Biochemist: Exposed β-strands offer backbone groups and greasy side chains, but a partner must displace water from both while coping with nearby acids. How does a nanobody manage that on this cupin domain-containing protein from Actinomycetota?

The target: MSDDRKMGAIASRVLFENERIRVWEMKLAPGERSDLHRHDHDYVMIQLDGDKVAADFEPDSQDVFGGADLGRVEGEVAFGNVIFAEKGGIETAINIGQKTFHEFVVELLD

The starting nanobody: DVQLQASGGGSVQAGGSLRLSCVASQNISGIHNLGWYRQVPGSQRERVALIYLESPVYAGSVEGRFTISRDNAKNSIYLQMNNLKPEDSAVYYCRALDFRDYWGQGTQVTVSS

Predicted starting complex, target first:
């Protein structure tokens, strides 16, 4: 069966791009979800504001555990958190907090 | 730089339990990707369990049997391994992944039938 899920952008808007990196802004109001998206590159998240965020991983995400179902992952947000993530996840980001969630996302293209 | 030291391995019969510990030389409270990996000789390291942000994530082969945890006050990561099987025999490595990749030296787990 074919995969008909519509994939969107990994974050809200592109701020900068060259051959080596793409920098995005992610901004989610309380309760807001990103598009469902696939991470085709390793990336770094740099958190600026918010209180709590989640990612809902699709069952067919490529994960770091060779087929383990990742489900929902949650975390506290703090200014200056820097989180490295490996490519392969298929996920929706969700602001599960009460403050606007704001971060930069840097994709590593090379 | 963060230094990681893994311990708690040993020999146990199938169905037994072990608790692995990994002590960091520096504060790990700001590290959001912490985990345990294992390697059988001649194979690549495989991921076993991970705390990503605040959520534990497990390989399917160990889910329900293993529990990962952290204690930031002790700069430590733990892996509680229950109902061990011979296929769990491996060298277990802890990992802390931020913008630098840190690995422990490993601890041997041997499960006999």

Structural biologist: All structures and binding effects here are predictions from modelled interfaces, not measurements. Numbering runs sequentially along each chain, without an antibody scheme. Each variant is compared with the reference, the best design so far.

Biochemist: What do L53H and E54Q in CDR2, with R95V in CDR3, do?

Structural biologist: The model finds binding less likely and cannot place the variant reliably. Leu53 covered target Val73 and Ile83, Glu54 hydrogen-bonded to the target backbone, and Arg95 paired with target Glu86. Losing hydrophobic cover or that salt bridge could be responsible.

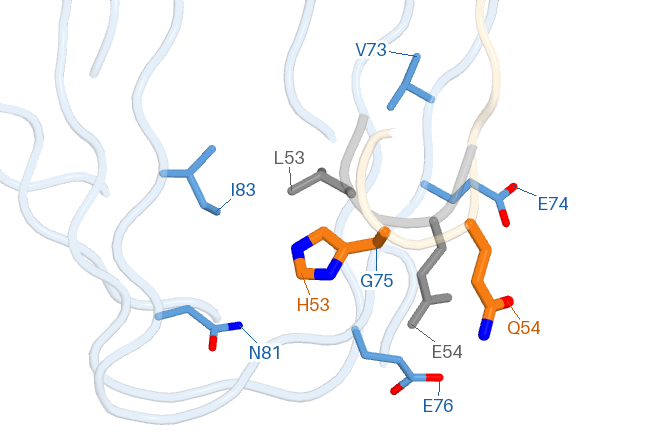
L53H and E54Q overlaid on the earlier pose near target Val73, Glu76 and Ile83, with old side chains gray, new ones orange and target residues blue. The close-ups each come from a single predicted structure, whose polar contacts are dashed; only those that persist from model to model count as bonds in the text.

Biochemist: And L97G in CDR3?

Structural biologist: It is less likely to bind, by the model, with no dependable pose. Leu97 rested against target Phe84; glycine removes that side chain and loosens the loop, either of which may matter in this background.

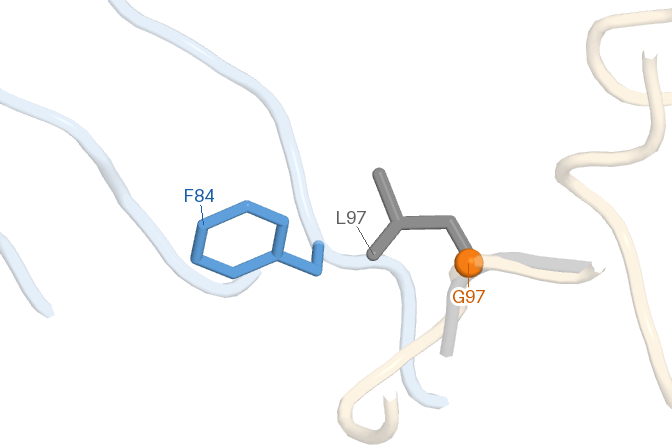
L97G overlaid on the earlier pose beside target Phe84.

Biochemist: What about L50F and A59L in CDR2, plus D98F in CDR3?

Structural biologist: Predicted binding becomes less likely, and the placement uncertain. Leu50 sat against target Phe65, while Ala59 and Asp98 only grazed the target. Three larger side chains may crowd the interface.

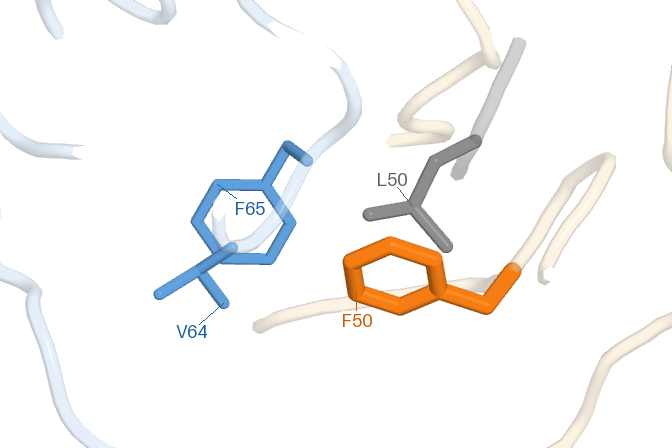
L50F near target Val64 and Phe65.

Biochemist: Y52H with E54G, both in CDR2?

Structural biologist: This pair also lowers the modelled chance of binding, leaving no trustworthy pose. Tyr52 lay on target Val73 and Ile83, which probably suit a smaller, polar ring poorly. Glycine may also loosen the backbone that bonded to target Glu74.

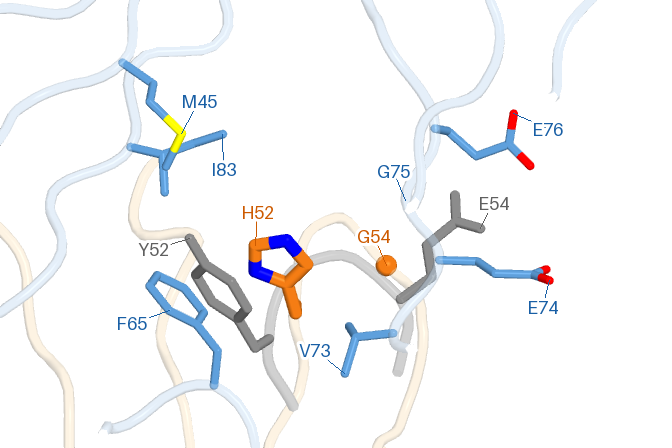
Y52H and E54G near target Val73, Glu74, Glu76 and Ile83.

Biochemist: N33S in CDR1, with Y52F and, in CDR3, F99L?

Structural biologist: Binding is less likely, by the model, and the geometry unresolved. Asn33 skimmed target Phe84, Phe99 had no stable contact, and position 52 loses only a hydroxyl. The contacts offer no clear explanation.

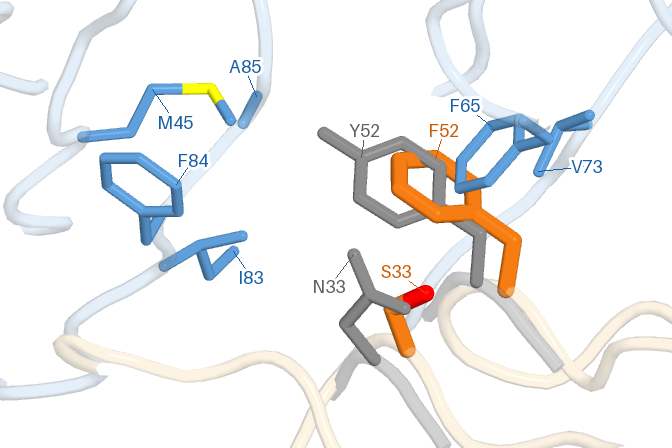
Y52F and N33S near target Val73, Ile83 and Phe84.

Biochemist: How do G30K and N33P in CDR1 fare?

Structural biologist: The variant is more likely to bind, by the model, and becomes the reference. Gly30 had no lasting contact, whereas Lys30 hydrogen-bonds to the backbone of target Phe79 and pairs backbones with Val82. Pro33 packs against target Phe84, and the binder's His32 gains backbone bonds to Val82 and Phe84. The mutations may together help CDR1 lie along the target strand.

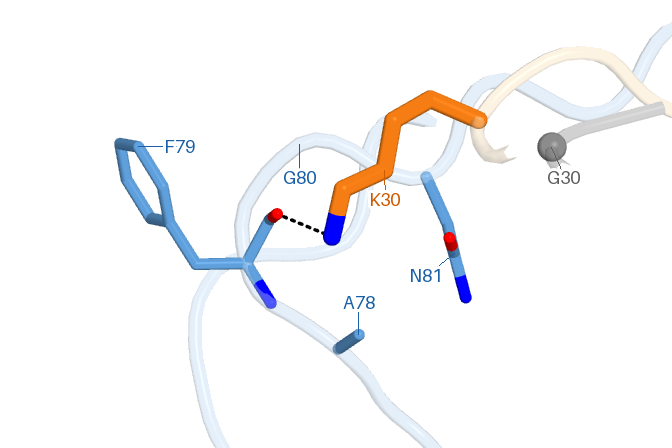
G30K beside target Phe79, Gly80 and Asn81.

Biochemist: And F99L alone?

Structural biologist: The prediction hardly moves, so Phe99 stays. It now touches target Phe84 and leucine loses that contact, which seems dispensable in this pose.

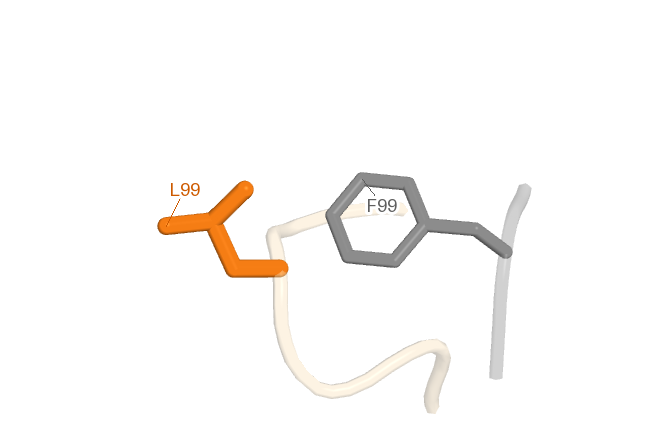
F99L, with the old binder overlaid on the new pose and no target residue near enough to draw.

Biochemist: What does H32N in CDR1 do?

Structural biologist: It makes binding far less likely, by the model, and no reliable pose emerges. His32 lay across target Asn81, Val82 and Ile83. Asparagine could make the same backbone bonds, so the ring's packing is probably what is missed.

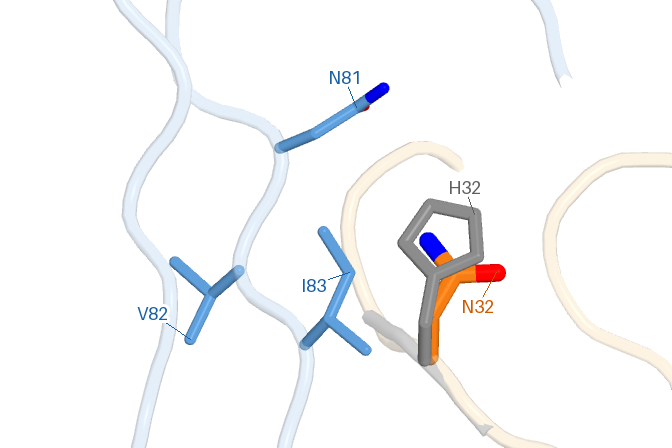
H32N overlaid on the earlier pose by target Asn81, Val82 and Ile83.

Biochemist: D98N in CDR3?

Structural biologist: Binding is predicted to be about as likely, and the reference stands. Neither side chain holds a steady target contact, so the charge seems unimportant here.

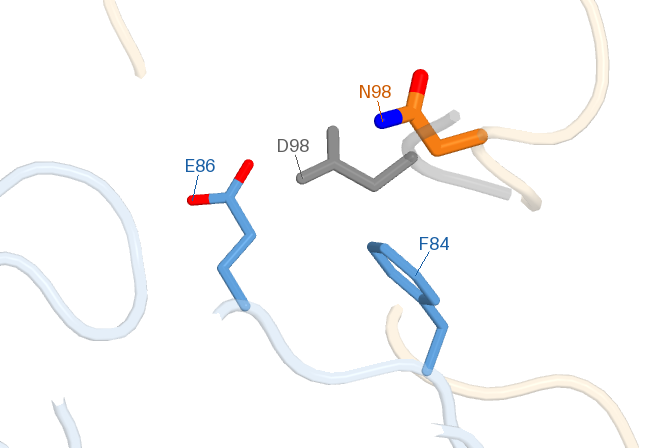
D98N near target Phe84 and Glu86.

Biochemist: Suppose H32V, P33S and E54Y come together?

Structural biologist: The modelled chance of binding falls sharply, without a credible pose. The ring over target Ile83 and the proline against Phe84 both disappear, while a bulky group arrives by Glu76. Their effects cannot be separated.

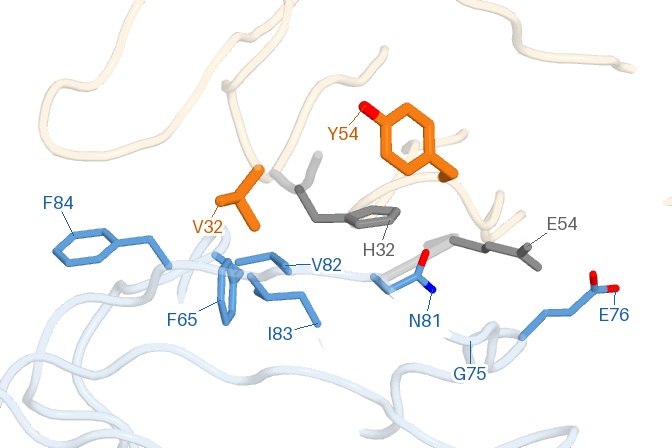
H32V and E54Y near target Glu76, Asn81 and Ile83.

Biochemist: S55K in CDR2?

Structural biologist: The model sees essentially no difference, so Ser55 remains. Serine hydrogen-bonds to the backbone of target Glu74, lysine to that of Leu70, and both touch Val73. It looks like an even trade.

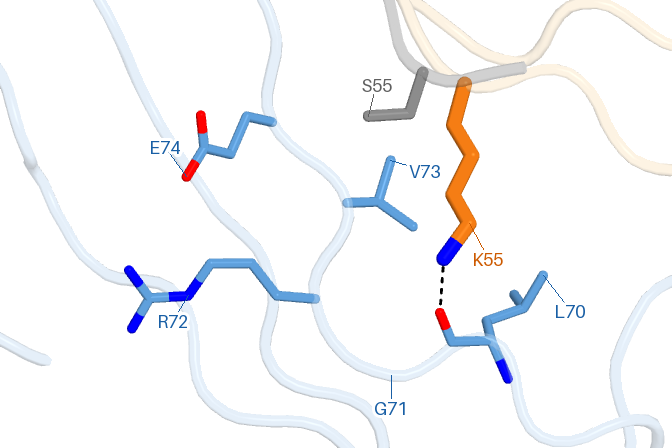
S55K near target Leu70, Val73 and Glu74.

Biochemist: And E54D?

Structural biologist: This one is more likely to bind, by the model, and is the new reference. Asp54 keeps the hydrogen bonds to the backbones of target Glu74 and Glu76, but no longer presses against Glu76's acidic side chain. Being one carbon shorter probably eases the repulsion.

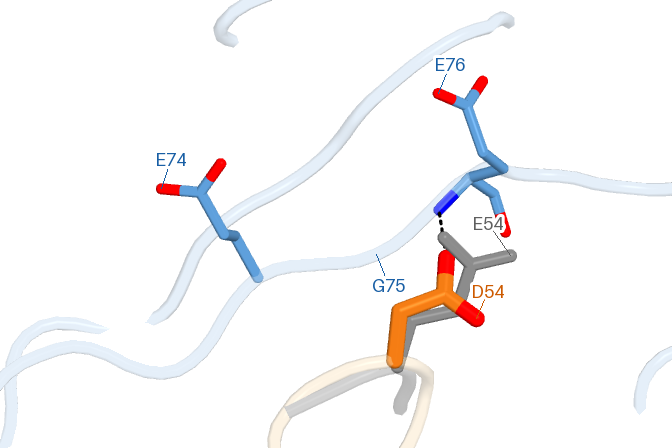
E54D beside target Glu74, Gly75 and Glu76.

Biochemist: What of L50P, Y52M and L97V?

Structural biologist: Binding becomes much less likely in the model, with no settled placement. Leu50 covered target Val64 and Phe65, Tyr52 met Phe57, Val73 and Ile83, and Leu97 touched Phe84. The replacements are hydrophobic but differently shaped, and proline may distort the binder's backbone.

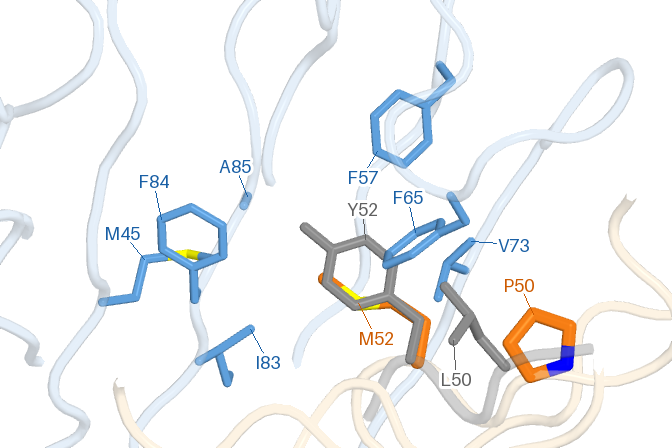
Y52M and L50P near target Phe57, Phe65, Val73 and Ile83.

Biochemist: H32Y and L97G, with V57I in CDR2?

Structural biologist: The variant is far more likely to bind, by the model, and takes over as the reference. The pose shifts. Tyr32 keeps both backbone bonds and covers target Asn81 and Ile83. Position 57 moves from target Phe65 and Leu70 to Val73, and framework Arg47 swaps its salt bridge from target Glu86 to Asp63. Gly97 scarcely reaches target Phe84, which the binder's Ile31 now contacts. L97G was unfavorable alone, so context evidently matters, and no single mutation earns the credit.

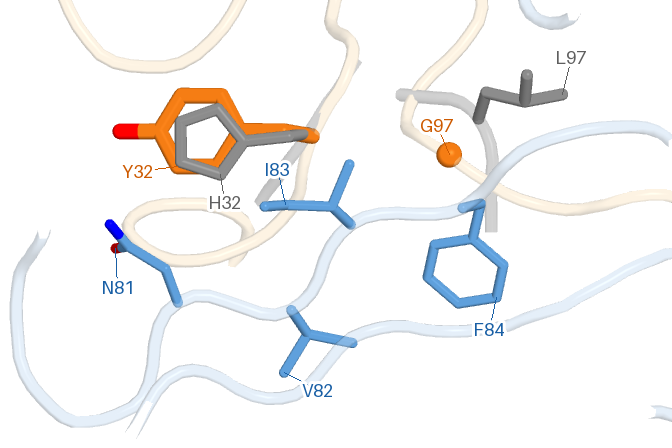
H32Y and L97G near target Asn81, Ile83 and Phe84.

Biochemist: How about I31L and Y32F in CDR1?

Structural biologist: The model rates binding far less likely. Ile31 packed against target Val82 and Phe84, whereas leucine merely brushes Val82. Phe32 retains tyrosine's listed contacts, which points toward isoleucine's branching, though the missing hydroxyl may contribute.

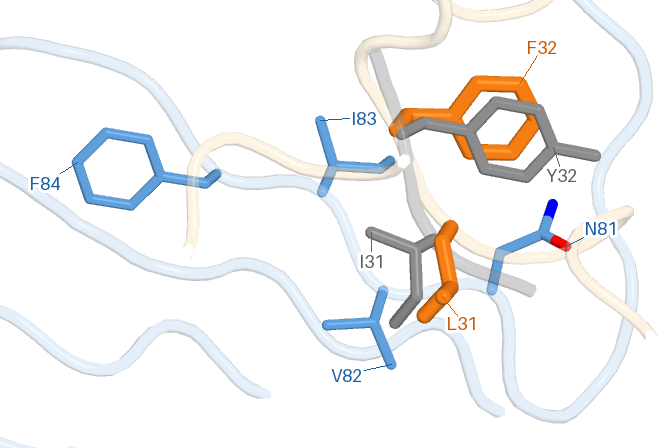
Y32F and I31L along target Asn81 to Phe84.

Biochemist: Y32G, Y52H and G97N?

Structural biologist: These leave it much less likely to bind, by the model, and without a convincing pose. Both tyrosines touched target Ile83, and Tyr52 also covered Phe65 and Val73, so lost aromatic packing is a plausible cause. Gly97 had little contact to lose.

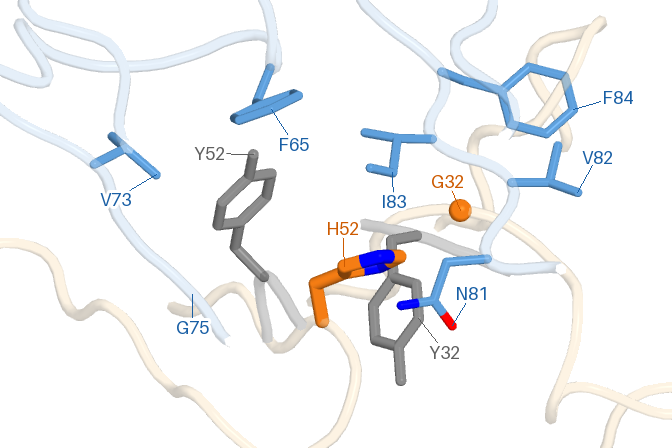
Y52H and Y32G overlaid on the earlier pose near target Phe65, Val73 and Ile83.

Biochemist: L50V with L53E?

Structural biologist: The predicted likelihood of binding drops steeply, and the pose is undetermined. Valine may fall short of target Phe65, which Leu50 reached. Glutamate brings charge where Leu53 covered target Gly75, Asn81 and Ile83, near acidic Glu76.

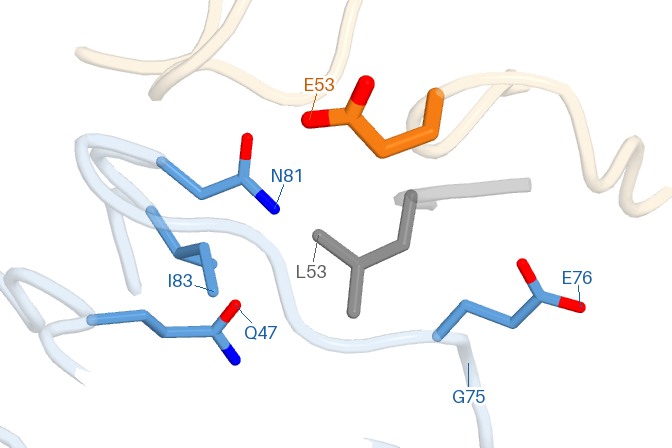
L53E overlaid on the earlier pose near target Gly75, Glu76 and Ile83.

Biochemist: K30V, D54Y and S55H?

Structural biologist: Binding is far less likely, by the model. The pose moves, and Val30 keeps its backbone pairing with target Val82 but loses the bond to Phe79. Tyr54 no longer holds target Glu76, and His55 touches Val73 instead of bonding to Glu74. Those lost hydrogen bonds probably add up.

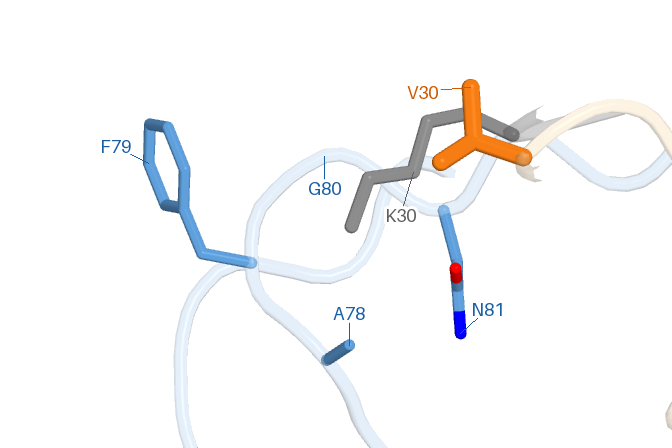
K30V near target Phe79, Gly80 and Asn81.

Biochemist: And D98G?

Structural biologist: It is predicted to be far less likely to bind. Asp98 only grazed target Phe84, so losing that contact explains little. Elsewhere, Ile31 leaves target Phe84 and Arg47 switches from target Asp63 back to Glu86. Since asparagine was tolerated earlier, a second adjacent glycine may make CDR3 too flexible.

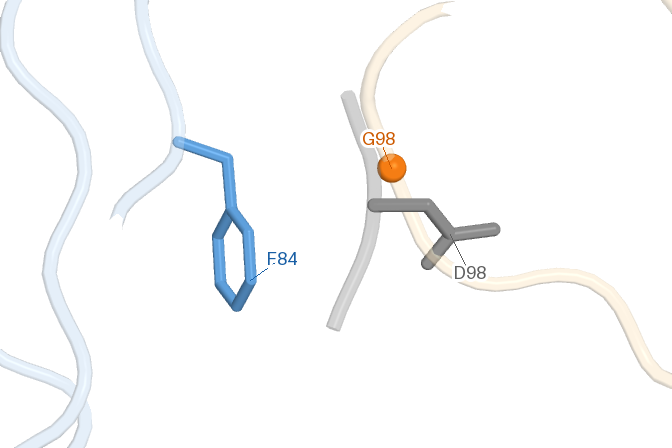
D98G beside target Phe84.

Biochemist: Which design comes out best overall?

Structural biologist: The one carrying G30K, H32Y, N33P, E54D, V57I and L97G. By the model, it is far more likely to bind than the starting nanobody, and its interface is confidently predicted.

Its sequence: DVQLQASGGGSVQAGGSLRLSCVASQNISKIYPLGWYRQVPGSQRERVALIYLDSPIYAGSVEGRFTISRDNAKNSIYLQMNNLKPEDSAVYYCRAGDFRDYWGQGTQVTVSS

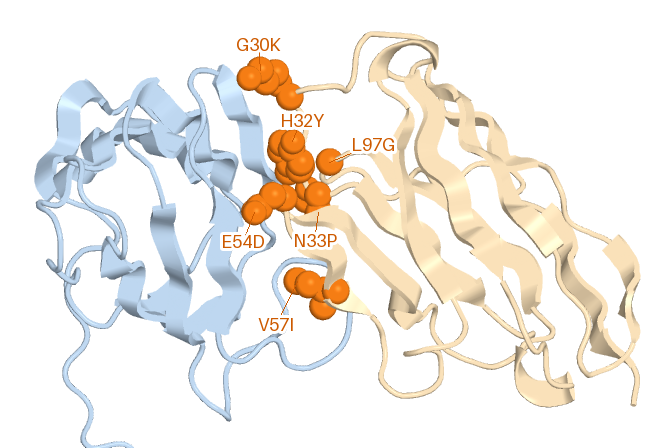
The final complex, with the target pale blue, the binder pale orange and side chains that differ from the start as orange spheres.

Biochemist: So what does this target want from a binder?

Structural biologist: The predictions favor a CDR1 that pairs backbones with target Val82 and Phe84: Lys30 reaching Phe79, branched Ile31, a ring at 32, and Pro33 against Phe65 and Phe84. In CDR2, they favor Leu50, Tyr52, Leu53 and Ile57 over the hydrophobic surface of target Phe65, Val73 and Ile83, with short Asp54 and Ser55 bonding to the nearby backbone. Framework Arg47 pairs with target Asp63. Phe99 nestles among target Tyr43, Val44, Phe84 and Leu108, though no variant probes it in this pose.

They disfavor losing the ring at 32, the longer acid at 54, and glycine at 98 beside Gly97. Polar or smaller replacements in the CDR2 hydrophobic patch also look risky, although that evidence comes only from combined mutations.